# Designing a minibinder for 2-C-methyl-D-erythritol 2,4-cyclodiphosphate synthase

The target is bacterial 2-C-methyl-D-erythritol 2,4-cyclodiphosphate synthase.

Target sequence: MRIGQGYDIHRLVEGRPLILGGIRIPYEKGLLGHSDADVLTHAIMDALLGAAALRDIGYYFPPEDERWKGADSILLLQQVVQLVGQEGWRIANVDSVVVAEQPKLKPHIPAIQARLAEAMQLSPKQVGVKATTNEKLGPVGQGEAMAAFAVVLLLER

Starting binder sequence: RRKLSFGEFYNAIVELLEKKGFTYDEISEIMGELSEYGVEFAEEIAEFEEEIEEEGEGELSEEERKELAEELKAELMKEKPPEAIKRILKKLNQ

Folding the sequences together gives this model.
């Protein structure tokens, strides 16, 4: 079996939708990036790639490639799942944390779990999603960014 | 016809409510109740894809939004989630 971890951070800005785990979160700001900047999905993708000892997101989905501009990160996640599967692995479970001050994410957690589980062909019981603040410390704590962590366990097919 | 996932349906409802002039707090409350239905209802929700694709134009008045929000919450308490969502979308498109 293999473990992998992922981390991502994106700036919060006005004028963009807030997408987390493929779910649109109603809020006045959204995450900035070349794709839809879904920080949670990106952390999970890097955790999967790392567990399989593959290259990182930037290798497979270069930011300079126009194909990925504005791309739906769930579609990218599905491609990563396929890559990991081609290497002879299956996903046992995923756990994750979103670090954010606002908005409150509690109402949306079940939908996020459902969307991520569907994309990875897992049961929602295999996908942990949690949220915490940064206690008002640093850029995340000041509402300037959101971060995410993910850990995955892979088993041999 | 492709079936919509629960997440795709969820996102379409959020976008529609935003276009209808609901506040972020109102949308979060409505969607929080919908999210309790999760994956177990994803296939039932995908059957409503035609009603989601037909979005309404223009904003509701403040009085219309409040009345509709209370009606949506009441219907979610009474019905299976797919039926409640279907009725909500029909009202929003009228």
């Amino acid at each position: 079996m293999r473990i992998g971890q992922g981390y991502d951070i994106h700036r919060l800005v006005e004028g963009r939708p807030l997408i987390l785990g493929g779910i649109r979160i109603p809020y006045e700001k959204g995450l900035l990036g070349h794709s839809d900047a879904d920080v949670l999905t990106h952390a999970i993708m890097d955790a999967l790639l790392g567990a399989a000892a593959l290259r990182d997101i930037g290798y497979y989905f270069p930011p300079e490639d126009e194909r990925w501009k504005g791309a739906d990160s769930i579609l990218l996640l599905q491609q990563v799942v396929q890559l990991v599967g081609q290497e002879g692995w299956r996903i046992a479970n995923v756990d994750s944390v979103v670090v954010a001050e606002q908005p409150k994410l509690k109402p949306h957690i079940p939908a996020i779990q459902a969307r991520l589980a569907e994309a990875m062909q897992l049961s929602p019981k295999q996908v942990g999603v949690k949220a915490t603040t940064n206690e008002k410390l640093g850029p995340v704590g000041q509402g300037e960014a959101m971060a995410a962590f993910a850990v995955v366990l892979l088993l041999e097919r | 016809r492709r079936k919509l996932s629960f997440g795709e349906f969820y996102n379409a409802i959020v976008e529609l409510l935003e276009k209808k002039g609901f506040t972020y707090d109102e949308i979060s409350e409505i969607m929080g109740e919908l999210s309790e239905y999760g994956v177990e209802f994803a296939e039932e929700i995908a059957e409503f894809e035609e009603e989601i694709e037909e979005e309404g134009e223009g904003e509701l008045s403040e009085e219309e939004r409040k009345e509709l929000a209370e009606e949506l919450k009441a219907e979610l308490m009474k019905e299976k989630p797919p039926e409640a969502i279907k009725r909500i979308l029909k009202k929003l498109n009228q």

Every structure and binding effect described here is a computed prediction rather than a measurement.

## Round 1: E15Y/S35Q

E15, in the binder's first helix, lies against the target's R24 and forms a salt bridge with it. S35, in the second helix, hydrogen-bonds to the backbone of target P107 and rests against A111. E15Y/S35Q probably impairs binding, so the starting design remains the baseline, the design on which the next substitutions are made.

The variant has no reliable placement on the target, leaving no new contacts to inspect. Tyrosine gives up the charge that paired with R24, and glutamine may be too long for a backbone hydrogen bond made at serine's reach. Either could be responsible.

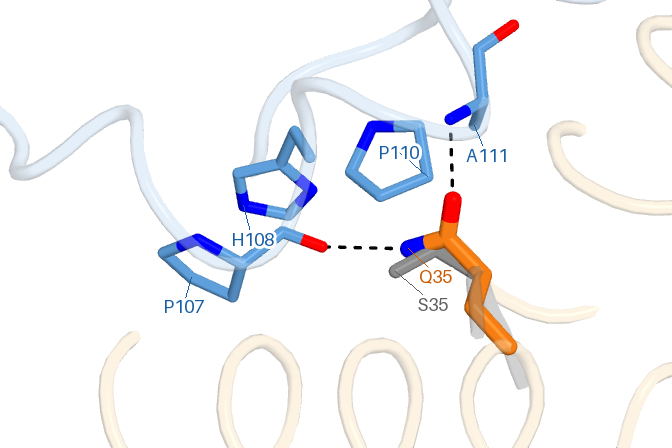
S35Q beside target P107, H108, P110 and A111, with the old side chain in gray, the new one in orange and target residues in blue. The close-ups each come from a single predicted structure, whose polar contacts are dashed; only those that persist from model to model count as bonds in the text.

## Round 2: I27M

The binder's I27, in helix 2, sits against P26 in a target loop. The I27M variant is predicted to bind the target better and becomes the baseline.

M27 also contacts P26, while binder E15 stops packing against target R24. Methionine is unbranched and more flexible than isoleucine, so it may settle more comfortably on the proline ring.

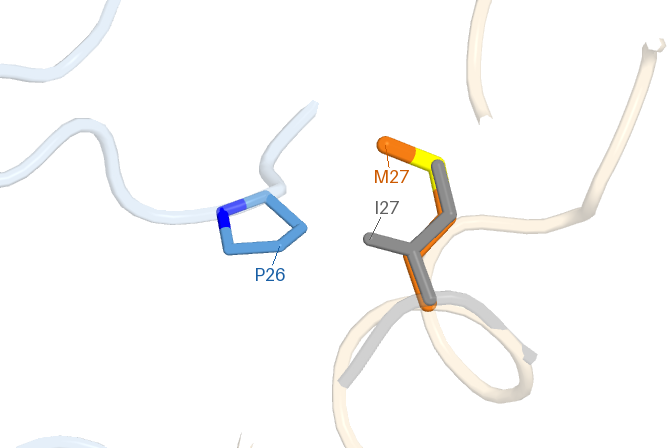
I27M next to target P26.

## Round 3: V14I

In binder helix 1, V14 makes nonpolar contact with target R24 and P26. Modelled against the target, variant V14I shows a loss in affinity, and valine stays.

I14 touches the same residues, so a change of partners cannot explain the loss. Perhaps valine already fills the space, and one more carbon crowds the loop.

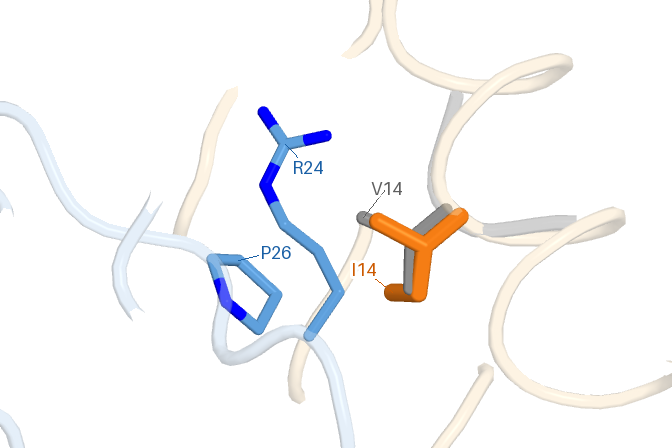
V14I with target R24 and P26.

## Round 4: M27F/S35N

Both positions lie in binder helix 2. M27 rests on target P26, while S35 in this baseline hydrogen-bonds to the backbone of P107 and A111 and touches P110. In the M27F/S35N variant, predicted recognition of the target is far poorer, and neither substitution is kept.

No dependable bound arrangement emerges. A rigid phenyl ring may not fit where methionine can bend, and asparagine, though polar, is bulkier than serine and bonds with a different geometry. The round cannot separate these effects.

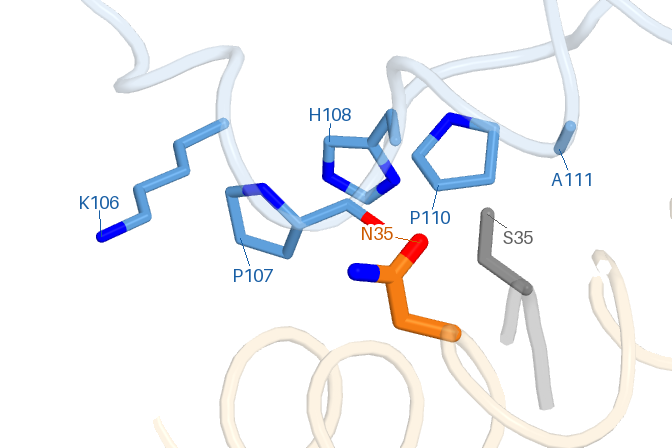
S35N among target K106, P107, H108, P110 and A111.

## Round 5: G7T/E15R/E36Q

These binder residues make only glancing contacts: G7 in helix 1 with target I23, R115 and E118, E15 with R24, and E36 in helix 2 with P110. G7T/E15R/E36Q is a probable large impairment, and the baseline stands.

The model cannot place this variant with confidence. R15 would put a positive charge near target R24, and threonine would introduce a branched side chain where glycine has none. Both are plausible causes, though neither is tested alone.

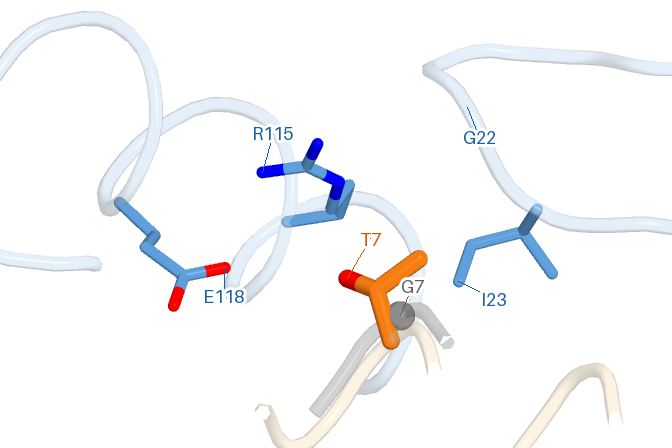
G7T near target G22, I23, R115 and E118.

## Round 6: E36Q

This round takes one substitution from the previous set, removing the charge from binder E36, which grazes target P110. E36Q probably makes little difference to binding and is not adopted.

Q36 has no persistent contact with the target. The charge here appears dispensable in this baseline, which points to G7T, E15R or the combination as the source of the loss in round 5.

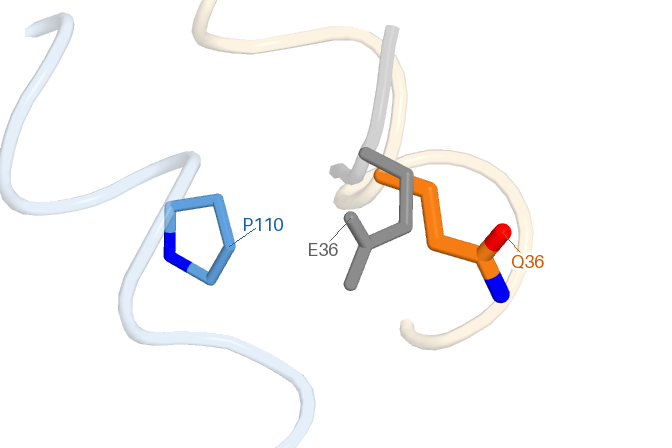
E36Q beside target P110.

## Round 7: Y10G/E15N

Y10, in binder helix 1, lies against target I23 and A111 and hydrogen-bonds to H108, linking the target's loop to its helical patch. Binder E15 only brushes R24. The Y10G/E15N variant is expected to bind worse and is dropped.

G10 makes no lasting contact, and binder S35 loses its hydrogen bond to the backbone of target P107. N15 does gain a hydrogen bond to R24. Losing the tyrosine's ring and hydroxyl probably outweighs that gain, and glycine may also loosen the helix.

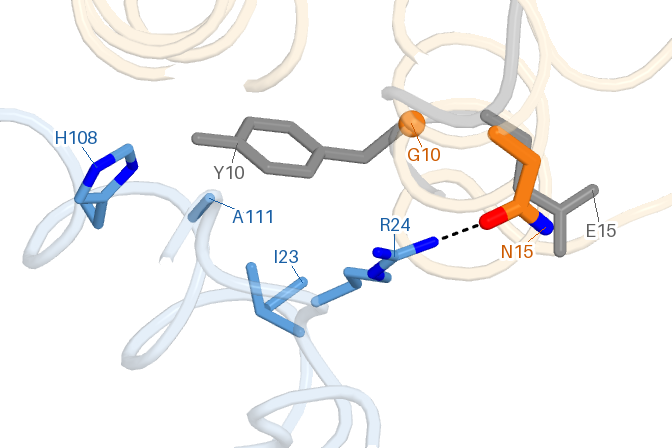
Y10G and E15N with target I23, R24, H108 and A111.

## Round 8: E18A

E18, further along binder helix 1, forms a salt bridge with target R24. Variant E18A has lower computed affinity, so the glutamate is retained.

A18 no longer engages the target. Alanine suits a helix well, which makes the missing charge pair the likely cause. Because the substitution comes alone, this is good evidence that the predictions reward an acidic partner for R24 here.

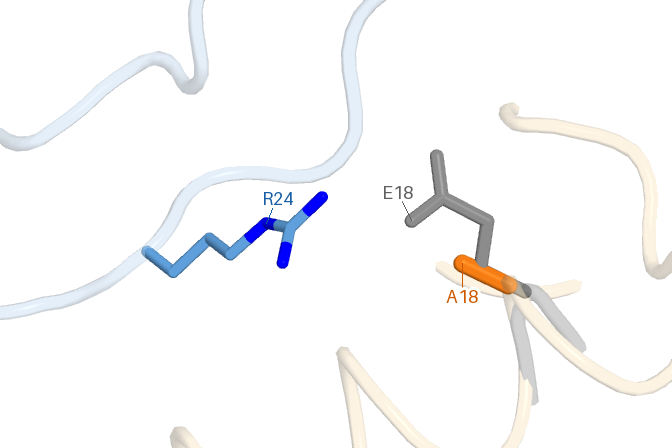
E18A opposite target R24.

## Round 9: F9Y/M31A/E67K/R87K

Binder M31, in helix 2, lightly touches target P26 and H108. F9 in helix 1, E67 in helix 4 and R87 in helix 5 have no steady contact with the target. In the F9Y/M31A/E67K/R87K variant, predicted recognition is better, and all four substitutions enter the baseline.

A31 keeps the same light touch, and the other three still make no regular contact, so the contacts do not explain the gain. The smaller residue at 31 might ease the fit, or the others might steady the binder's fold, but none can be credited individually.

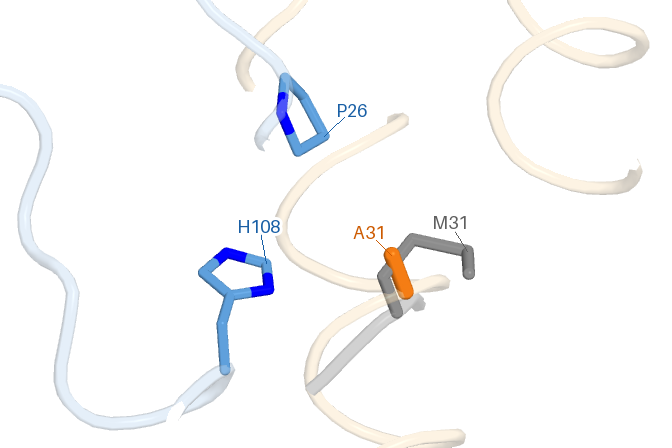
M31A near target P26 and H108.

## Round 10: G7A/K78N

The binder's G7 just reaches target I23 and R115, while K78, in helix 4, does not engage the target. G7A/K78N is a probable improvement, and both are carried forward.

A7 now packs against R115, whereas N78 gains no partner. Alanine adds a small nonpolar surface and favors a helix more than glycine does, making it the likelier contributor, although it is not isolated. Together with round 5, this suggests that position 7 has room for a methyl group but perhaps not for threonine's branch.

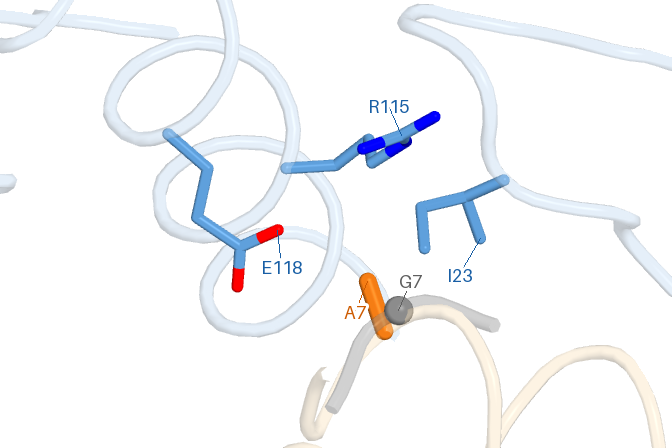
G7A with target I23, R115 and E118.

## Round 11: E33I/F41Y

Neither E33, in binder helix 2, nor F41, in a binder loop, holds a contact with the target. E33I/F41Y probably weakens binding and is set aside.

I33 and Y41 also stay off the interface, so contacts offer no explanation. An indirect effect on the binder's fold is possible, since isoleucine's branching makes it less comfortable in a helix than glutamate.

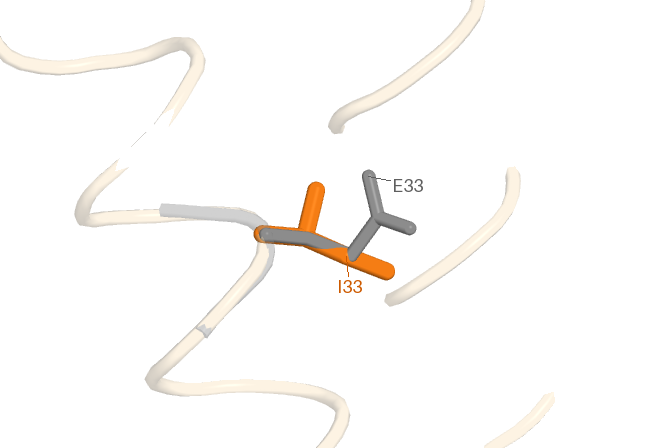
E33I, with no target residue close enough to be drawn.

## Round 12: Y37R/E54F/N93Q

Binder Y37 is in helix 2, E54 in a loop and N93 in helix 5, and none touches the target consistently. The Y37R/E54F/N93Q variant is predicted to bind better and takes over as the baseline.

The new side chains make no steady target contacts either. The set makes the binder less negative and could alter its internal packing, but the cause of the gain remains unresolved.

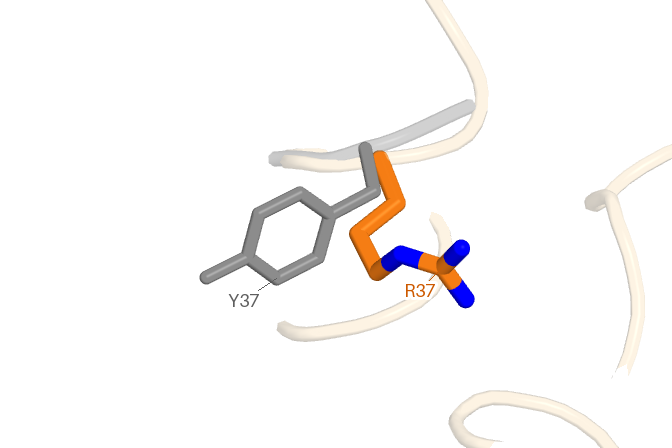
Y37R, with no target residue near enough to appear.

## Round 13: S5R/M27W/S35F/E36Q

S5, in the loop before binder helix 1, hydrogen-bonds to target E118. In helix 2, M27 contacts target P26, S35 bonds to the backbone of P107 and A111, and E36 now rests against P107. Modelled against the target, S5R/M27W/S35F/E36Q shows a large loss in affinity and is discarded.

Its position on the target is uncertain. Phenylalanine cannot make serine's hydrogen bonds and probably crowds the target helix, while tryptophan may be too bulky at 27. Arginine could in principle pair with E118, but any such benefit is hidden among the other substitutions.

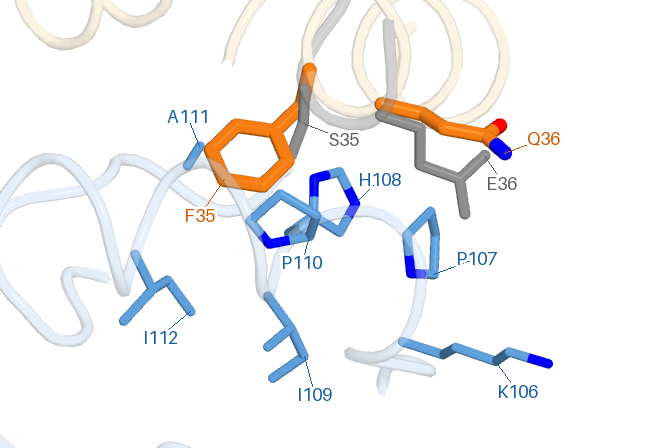
S35F and E36Q, with the variant laid onto the earlier design's pose, beside target residues K106 through I112.

## Round 14: E40P/E59K

E40 and E59 occupy binder loops and have no sustained target contact. In the E40P/E59K variant, predicted recognition is about the same, so the baseline is unchanged.

Neither new residue engages the target, although binder V39 picks up a contact with target A114. These loop positions seem to tolerate a proline and a charge reversal, and the added contact brings no evident net benefit.

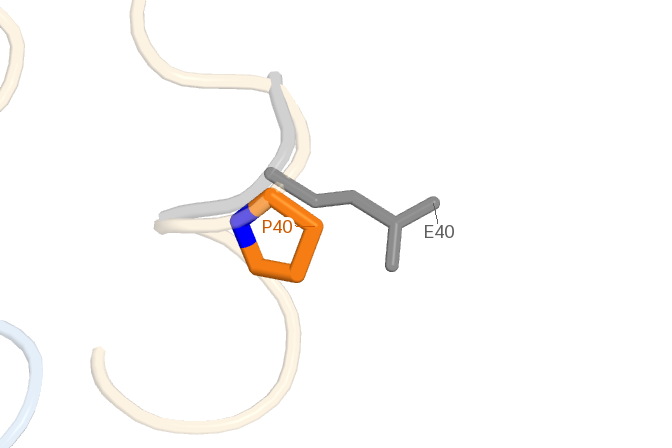
E40P, with no target residue within drawing range.

## Round 15: E8Q/Y10K/S35L/E36A

In binder helix 1, E8 skims target R115, and Y10 contacts I23 and A111 while bonding to H108. In helix 2, S35 bonds to the backbone of target P107 and A111, and E36 lies against P107. E8Q/Y10K/S35L/E36A is a probable large impairment and is not carried forward.

The prediction settles on no trustworthy complex. Lysine replaces a broad aromatic surface with a flexible, charged chain, and leucine adds bulk at 35 without a hydroxyl. Weakening both sites together is a plausible cause, though the other substitutions may contribute.

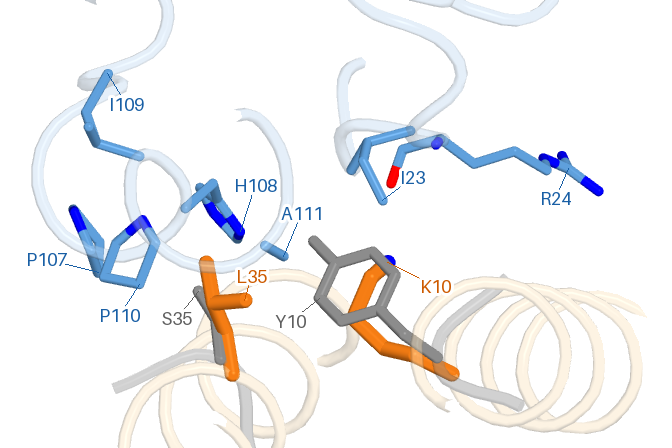
S35L and Y10K, with the variant superimposed on the earlier design's pose, near target I23, R24 and P107 through A111.

## Round 16: E49D

E49 lies in a binder loop with no regular target contact. E49D probably leaves binding essentially unchanged and is not adopted.

D49 keeps the negative charge and likewise stays off the interface, which fits the neutral result. Binder S28 loses its packing against target P26, with little apparent cost.

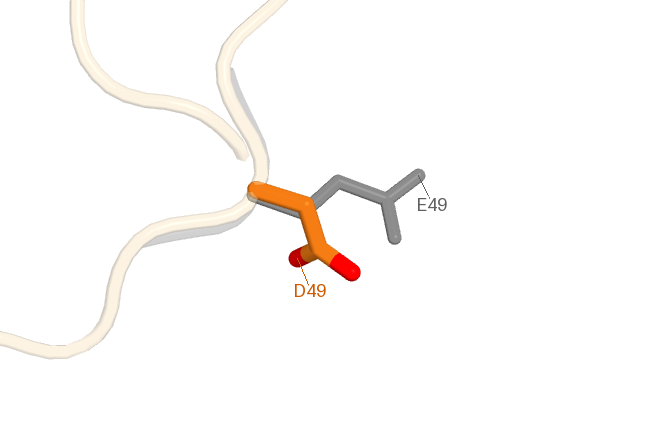
E49D, with no target residue close enough to show.

## The final design

The best design is the baseline from round 12, which carries G7A/F9Y/I27M/M31A/Y37R/E54F/E67K/K78N/R87K/N93Q. It is predicted to bind far better than the starting design, and its interface is modelled with confidence.

Final binder sequence: RRKLSFAEYYNAIVELLEKKGFTYDEMSEIAGELSERGVEFAEEIAEFEEEIEFEGEGELSEEERKKLAEELKAELMNEKPPEAIKKILKKLQQ

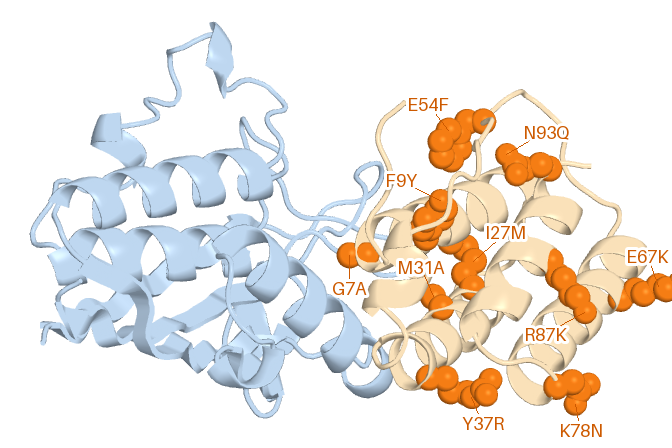
The whole final complex, with the target in pale blue, the binder in pale orange and side chains that differ from the start as orange spheres.

## What this target wants from a binder

The predictions favor a pair of binder helices spanning the target's G22–E28 loop and its helical patch from P107 to E118.

Against the loop, they favor an acidic binder residue at 18 to pair with target R24, valine over isoleucine at 14, and methionine over isoleucine at 27 to meet P26. Each preference rests on a single substitution. Binder N11 bonds to the backbone of target G22 and R24, Y24 covers P26, Y27 and E28, and S28 touches P26 and bonds to H108, though these positions are never varied.

Against the helical patch, the predictions favor small residues alongside a bridging aromatic. Binder Y10 joins target I23, H108 and A111, S35 supplies a short hydroxyl to the backbone of P107 and A111, and A7 meets R115. Binder S5, F6, E36 and V39 add contacts with target E118, A111, P107 and P110, respectively.

The modelled losses argue against enlarging binder S35, replacing Y10, removing E18's charge, or placing aromatics at 27, threonine at 7 or arginine at 15. Apart from E18A, these warnings come from combined substitutions and remain inferences. Positions outside the interface also deserve testing, since they shift predicted binding in both directions without touching the target.